# Sequence changes in a minibinder against a VOC domain-containing protein

Target, a VOC domain-containing protein from Actinomycetes: MSSKMIFVNLPVTDLDRSKNFYEALGWKVNQDFTDQNAACIVIDDNICLMLLTREYFATFTKRPIADTVATAAAGYALSLGSAQEVDQLTEAAVAAGGREEVNEDKRSQEAEVGMHGRTFLDPDGHQWEPFWMDYPGAN

Starting binder: MLSEEQREKLRRMLEKVERMIEEGPSMEEAASFIEELRRAVKRFGDDEEHREVAMSLGIGIYRLQRVGDAEKILEKVANIVRRRLAS

In silico complex, binder last:
Amino acid sequence: MSSKMIFVNLPVTDLDRSKNFYEALGWKVNQDFTDQNAACIVIDDNICLMLLTREYFATFTKRPIADTVATAAAGYALSLGSAQEVDQLTEAAVAAGGREEVNEDKRSQEAEVGMHGRTFLDPDGHQWEPFWMDYPGAN
Amino acid sequence: MLSEEQREKLRRMLEKVERMIEEGPSMEEAASFIEELRRAVKRFGDDEEHREVAMSLGIGIYRLQRVGDAEKILEKVANIVRRRLAS
Repeated sequence: MSSKMIFVNLPVTDLDRSKNFYEALGWKVNQDFTDQNAACIVIDDNICLMLLTREYFATFTKRPIADTVATAAAGYALSLGSAQEVDQLTEAAVAAGGREEVNEDKRSQEAEVGMHGRTFLDPDGHQWEPFWMDYPGAN
Repeated sequence: MLSEEQREKLRRMLEKVERMIEEGPSMEEAASFIEELRRAVKRFGDDEEHREVAMSLGIGIYRLQRVGDAEKILEKVANIVRRRLAS
């Protein structure tokens, strides 16, 4: 019980497509806990995604599943070790069938404070926001 | 890398989970076993192989609650241990 884990459950319309997308980002699939209804993606110690078919996701809630293609529901900000890693992850996501979302004003604002961030959507429209921040005074 | 003492502990725990599966484990017994095993593996050290097993066991605890089938989850846990012993 020494540290918390997070399991982010994401409804997906095509489990194999989504599993392949996240593998292409360099994240590991835990095969022991992956089956026809769910894929377990390990991003880091204590950070996991559970990709769930929409039918399986619906067994855990009575509320309708959000339309993440047409609307924004959440943004998952992920800190990385460098601006290059942010670019590499984002470019891998686009190559794997995701879509980058560009906001020129936000990019300008981030650069002024030493931050480099990008935004991509997975095939179901789930939004990821990798970033790196050069912290002045840490050197 | 497993020491002989660590291998012996894993062998004993594998035998225990195999008996639990055969006898029909409760949800409480399964959760308690997986937590005991996870703590034991964490005490082996912090190299990548131990962390990966501990991560898989943590996933197992979570899936136990979501799936609700203690026997099925313990079968997966037993396979994790068998694979570690074979490495």

All structures and effects of sequence changes described here were computed, not measured.

1. The first variant was K72→Y, at a binder lysine in helix 4 with no steady target contact. With it in place, the binder was predicted to match the starting design, which remained the current lead. The tyrosine only grazed target D35. Elsewhere, binder R63 gained a salt bridge to target D35 and binder I73 met target F33, while binder K76 lost its hydrogen bond to the backbone of target D32.

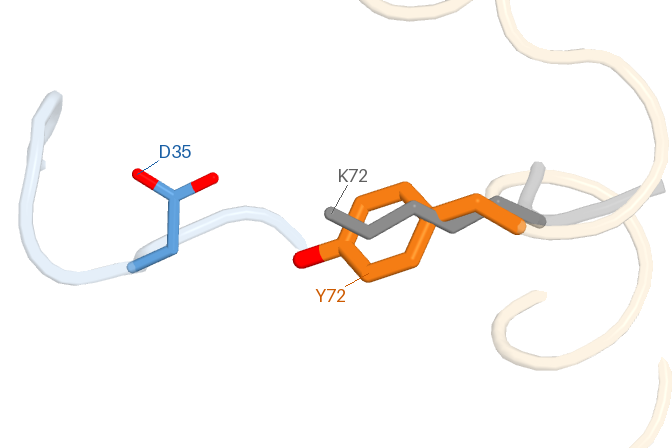
K72→Y beside target D35, with the old side chain gray, the new one orange and the target residue blue. Throughout, dashed lines are the polar contacts of just the one model drawn; the text goes by what most predictions agree on, which may be fewer bonds.

2. I59→L/R83→H changed a helix 3 isoleucine lying against target F7, N30, F33, C40 and C48, and a helix 4 arginine paired with target D32. The pair yielded a binder predicted to grip less firmly than the current lead. Leucine lost target N30 and C48, and histidine made no salt bridge. Poorer shape fit, the missing charge pair or both could have been responsible.

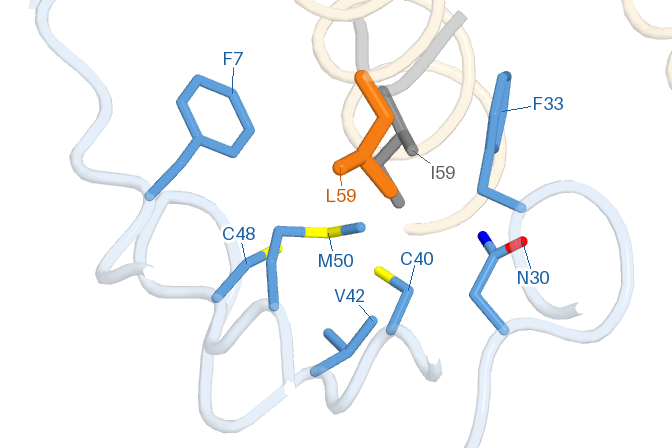
I59→L among target F7, N30, F33, C40 and C48.

3. I59→Y replaced the same closely surrounded isoleucine on its own. This aromatic substitution in the binder greatly weakened predicted binding relative to the current lead. No reliable bound arrangement emerged, so new contacts could not be assigned. Tyrosine was probably too bulky for this largely nonpolar site.

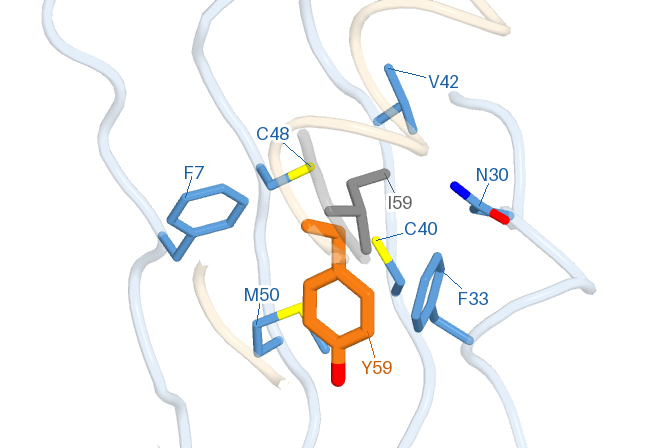
I59→Y with target F7, N30, F33, C40 and C48.

4. K42→P/R63→D altered a helix 2 lysine with no lasting target contact and a helix 3 arginine resting on target F33 and M50. Introduced into the binder, the pair gave a lower predicted affinity than the current lead. Aspartate kept only target F33, and proline made no steady contact. A negative charge near target D35 may have been unfavorable, or proline may have disturbed its helix.

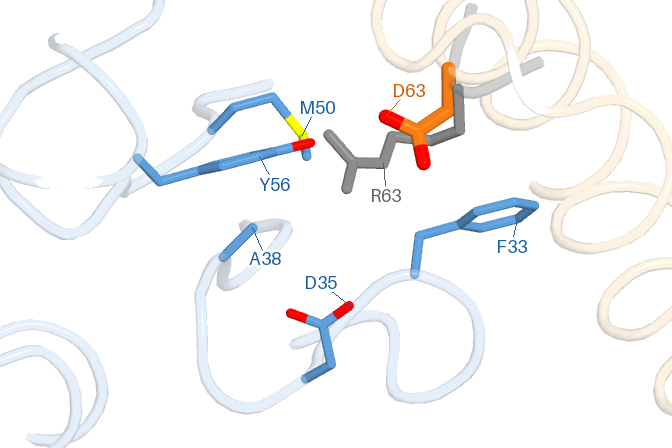
R63→D with target F33, D35 and M50.

5. R51→K exchanged a helix 3 arginine that formed a salt bridge with target D45. With lysine in place, the binder was predicted to perform about as well as the current lead, which was retained. The bridge persisted, suggesting that either positive side chain could serve.

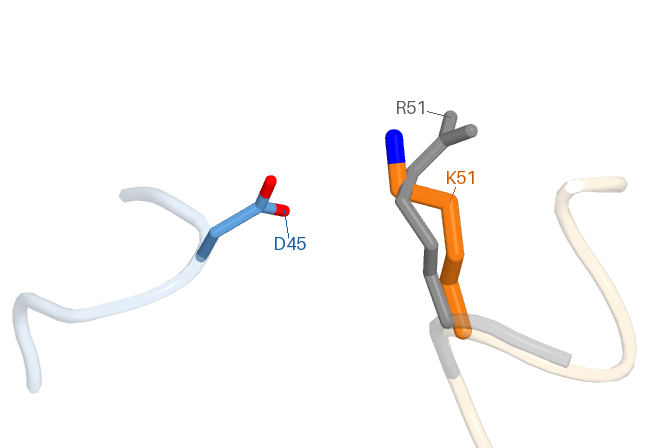
R51→K beside target D45.

6. R66→M replaced a helix 3 arginine that leaned on target F60. It yielded a binder predicted to grip more firmly, which became the current lead. Methionine touched both target L52 and F60. Binder Y62 also reached target M50, and binder S56 and R63 gained hydrogen bonds to target D32 and the target F33 backbone, respectively. A flexible, uncharged chain likely suited this nonpolar patch better than a charged one.

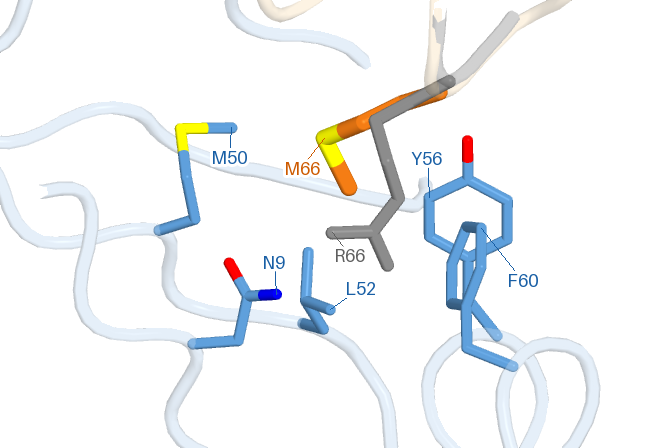
R66→M with target L52, Y56 and F60.

7. M66→F changed that methionine, which lay against target L52 and F60. Putting a ring here in the binder weakened predicted binding relative to the current lead. Phenylalanine kept target F60 but not L52, and binder S56 lost its bond to target D32. Hydrophobicity alone seemed insufficient, with the rigid ring probably fitting less well than a flexible chain.

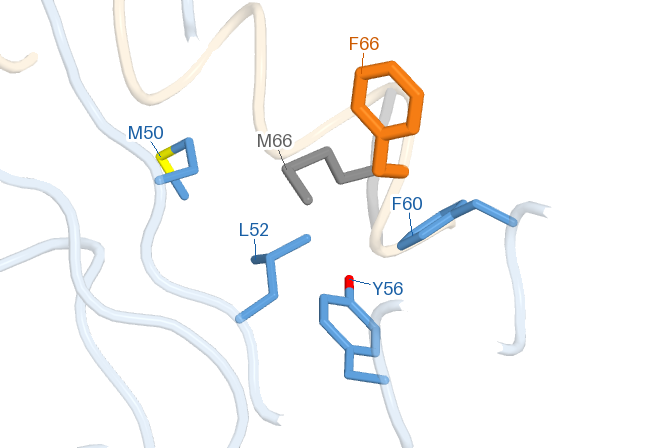
M66→F with target M50, L52, Y56 and F60.

8. Y62→L/K76→I replaced a helix 3 tyrosine, which touched target F7 and M50 and hydrogen-bonded to target N9, and a helix 4 lysine lying on target F33. Introduced together, they gave a predicted affinity far below that of the current lead. Leucine retained only target F7, while isoleucine touched target D32 and F33. Binder R63 traded its bonds to target F33 and D35 for one to target Y56, and binder M66 shifted from target L52 to N9. Losing the ring, the lysine or both may have unsettled the neighboring contacts.

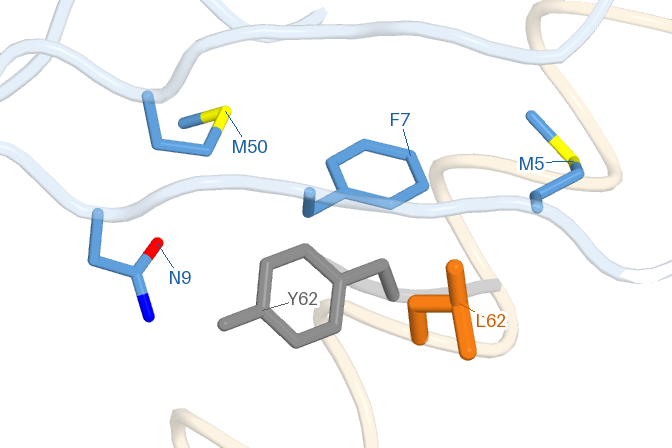
Y62→L with target M5, F7, N9 and M50.

9. K72→N changed a lysine that only brushed target D35 in the current lead. With asparagine in place, the binder was predicted to match that lead, and the change was not kept. The shorter side chain had no steady target contact, but there had apparently been little to lose.

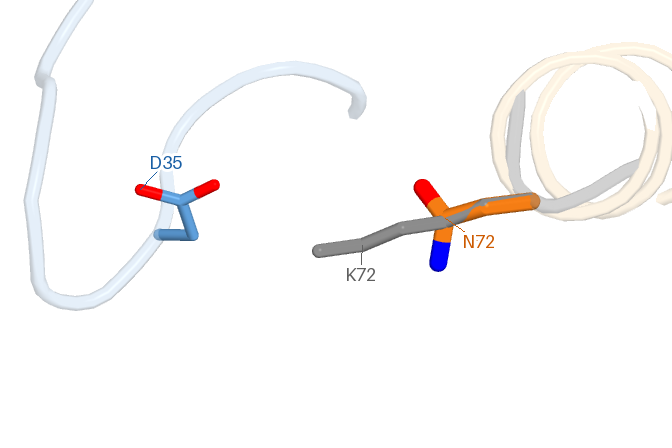
K72→N near target D35.

10. K72→Y replaced the same lysine at the edge of target D35, now in a binder carrying M66. This yielded a firmer predicted grip, and the variant became the current lead. Tyrosine hydrogen-bonded to target D35, and the backbone of binder M66 bonded to target Y56. Since this change had been neutral in variant 1, its benefit appeared to depend on R66→M, perhaps through a small shift in how the binder sat.

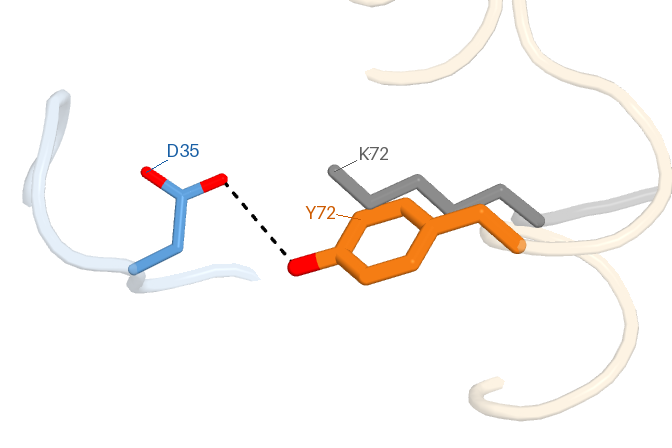
K72→Y near target D35.

11. R63→Q/K76→L changed two binder residues that rested on target F33; the arginine also bonded to that residue's backbone and formed a salt bridge with target D35. Removing both positive charges from the binder greatly weakened predicted binding compared with the current lead. Both replacements still touched target F33, and glutamine reached target M50, but the arginine's polar bonds were gone. Binder Y62, M66 and I73 lost their links to target M50, Y56 and F33, respectively. Positive charge probably mattered beside this acidic loop, although neither change was isolated.

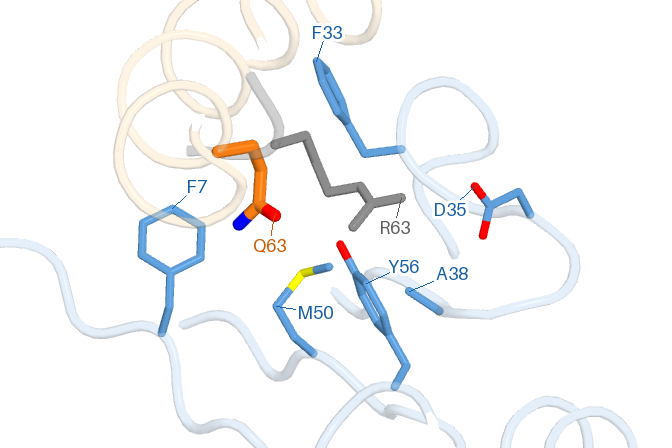
R63→Q with target F33, D35, M50 and Y56.

12. M55→T/Y62→H altered two helix 3 residues: a methionine touching target M5 and D45, and the tyrosine contacting target F7, M50 and N9. Introduced into the binder, the pair improved predicted affinity, and this variant became the current lead. Threonine lay against target V42 and D45 and hydrogen-bonded to the latter's backbone. Histidine kept target F7 and M50 without the bond to N9. Binder R51 regained its salt bridge with target D45 and binder K76 its bond to the target D32 backbone, while binder S56 lost its bond to that aspartate. A small hydroxyl side chain may have suited the target loop while histidine preserved ring packing, but their contributions could not be separated.

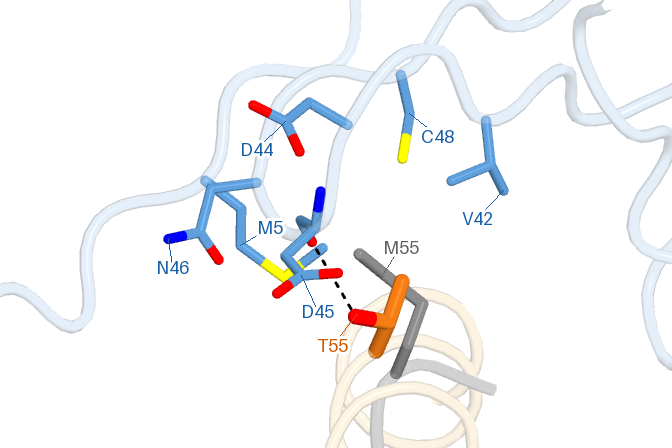
M55→T with target M5, V42 and D45.

13. M66→Q/I80→V changed the methionine on target L52 and F60 and a helix 4 isoleucine on target D32 and F33. With both in place, the binder was predicted to match the current lead, and neither was kept. Glutamine lost target L52 but hydrogen-bonded to target N9, retaining the F60 contact and the backbone bond to Y56. Valine kept the isoleucine's partners, and binder V77 reached target F33. Binder S56 gained a bond to target D32 as binder K76 lost one. Gains and losses plausibly balanced.

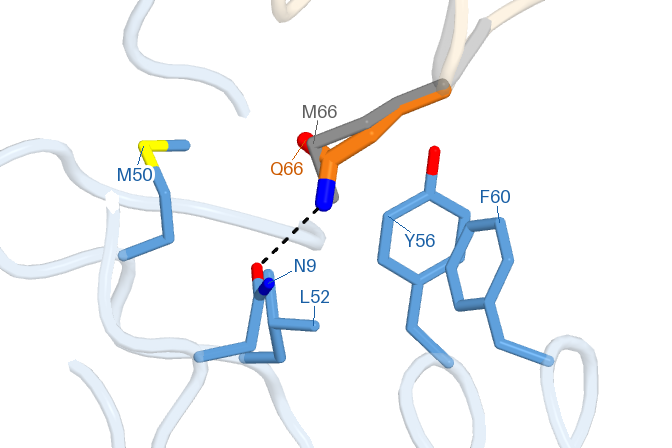
M66→Q with target N9, L52, Y56 and F60.

14. F33→I changed the binder's own F33, a helix 2 residue without steady target contact. It yielded a binder predicted to grip about as firmly as the current lead, which stayed. Isoleucine also made no lasting contact. Binder Y72 lost its bond to target D35, and the contacts did not explain why this carried no evident cost.

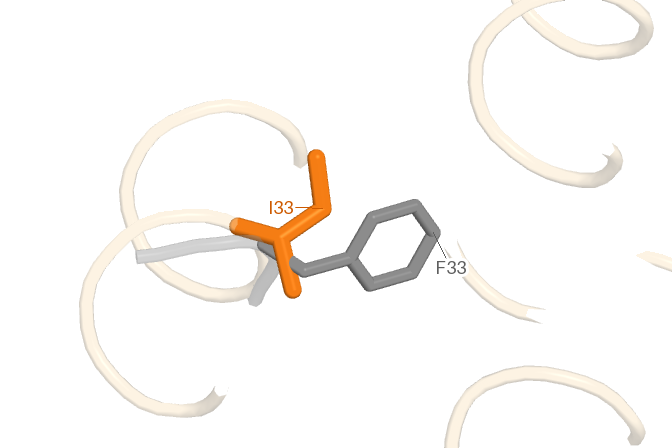
Binder F33→I, with no target residue close enough to draw.

15. M66→Q alone replaced the methionine lying on target L52 and F60. This polar substitution in the binder left predicted binding about level with the current lead and was not adopted. Glutamine again exchanged target L52 for a hydrogen bond to target N9, suggesting that a flexible, neutral chain could use either partner. Comparison with variant 13 implied that I80→V had made little difference.

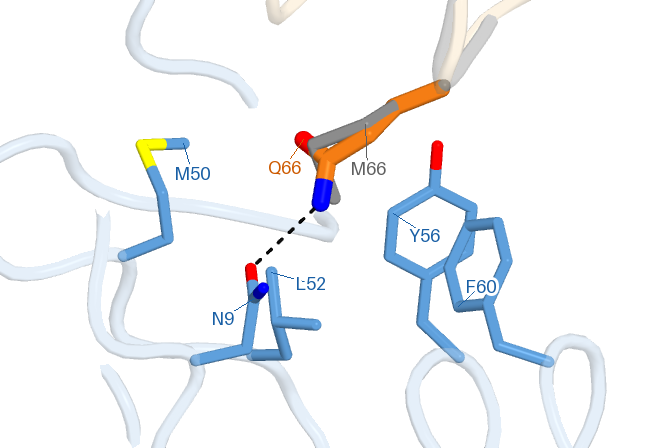
M66→Q among target N9, M50, L52, Y56 and F60.

16. M27→L replaced a helix 2 methionine that did not consistently touch the target. Introduced into the binder, it roughly conserved predicted affinity, and the current lead stood. Leucine likewise stayed out of the interface, which probably explained the result.

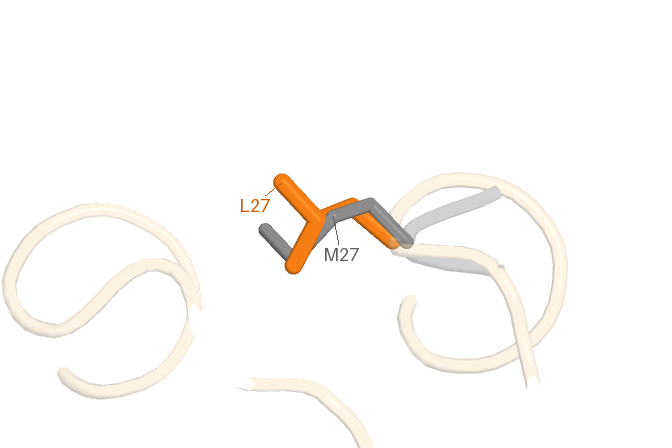
M27→L, with no target residue near enough to show.

17. V67→T changed a helix 3 valine that only skimmed target Y56. With threonine in place, the binder was predicted to match the current lead, which was retained. The contact remained marginal, and target Y56 bonded to binder R63 instead of the binder M66 backbone, apparently an even exchange.

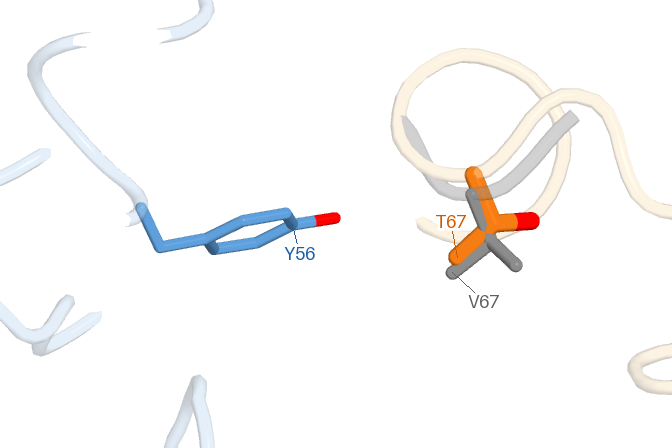
V67→T beside target Y56.

18. D46→S replaced a binder loop aspartate with no stable target contact. It yielded a binder predicted to hold the target about as firmly as the current lead, and was not kept. Serine made no steady contact either, so the charge here probably mattered little.

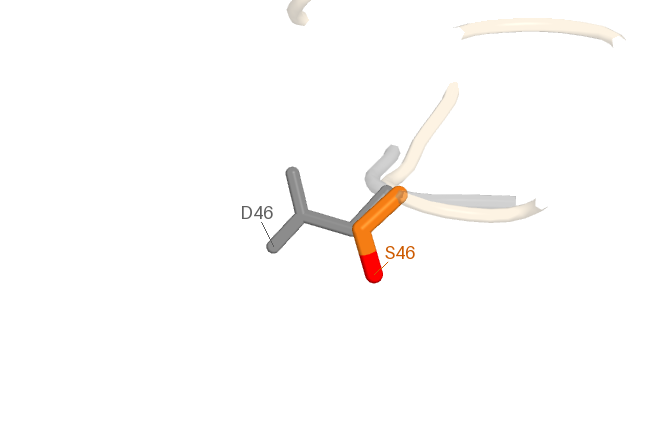
D46→S, with no target residue close enough to appear.

The best design was variant 12, which carried M55→T/Y62→H/R66→M/K72→Y. Its interface was confidently modelled, and it was predicted to bind far better than the starting design.

Final binder: MLSEEQREKLRRMLEKVERMIEEGPSMEEAASFIEELRRAVKRFGDDEEHREVATSLGIGIHRLQMVGDAEYILEKVANIVRRRLAS

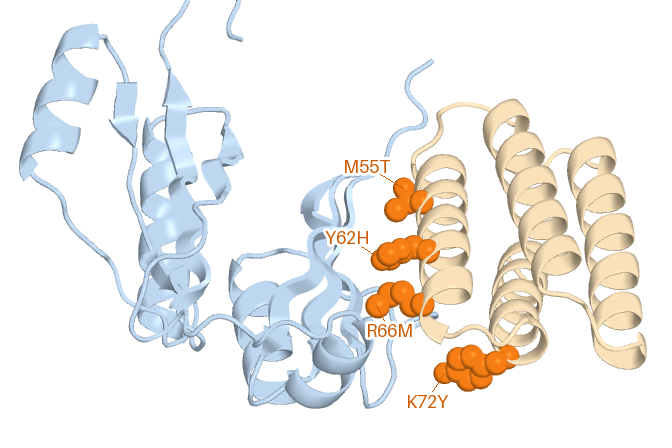
The final complex, with the target pale blue, the binder pale orange and side chains that differ from the start as orange spheres.

The predictions favored an interface centered on binder helix 3, with side chains closely fitted to the target's nonpolar surface. At binder position 59 they favored isoleucine against target F7, F33, C40 and C48: tyrosine was far worse, and leucine was worse when paired with R83→H. Position 66 did best with a flexible, neutral methionine or glutamine near target F60, rather than arginine or phenylalanine. Every lead had a ring at position 62 against target F7, and the best combined histidine there with threonine at 55.

Around that center, the predictions favored partners for the target's acidic loops: arginine or lysine at binder position 51 for target D45 and, once binder M66 was present, tyrosine at 72 for target D35. They also supported keeping binder R63, K76 and R83 along target D32, F33 and D35, with isoleucine or valine at binder position 80. Replacing those three positive residues looked like something to avoid, since every variant that did so lost predicted affinity, although each carried a second change. The single changes at binder positions 27, 33, 46 and 67, at or beyond the edge of the interface, offered no predicted gain.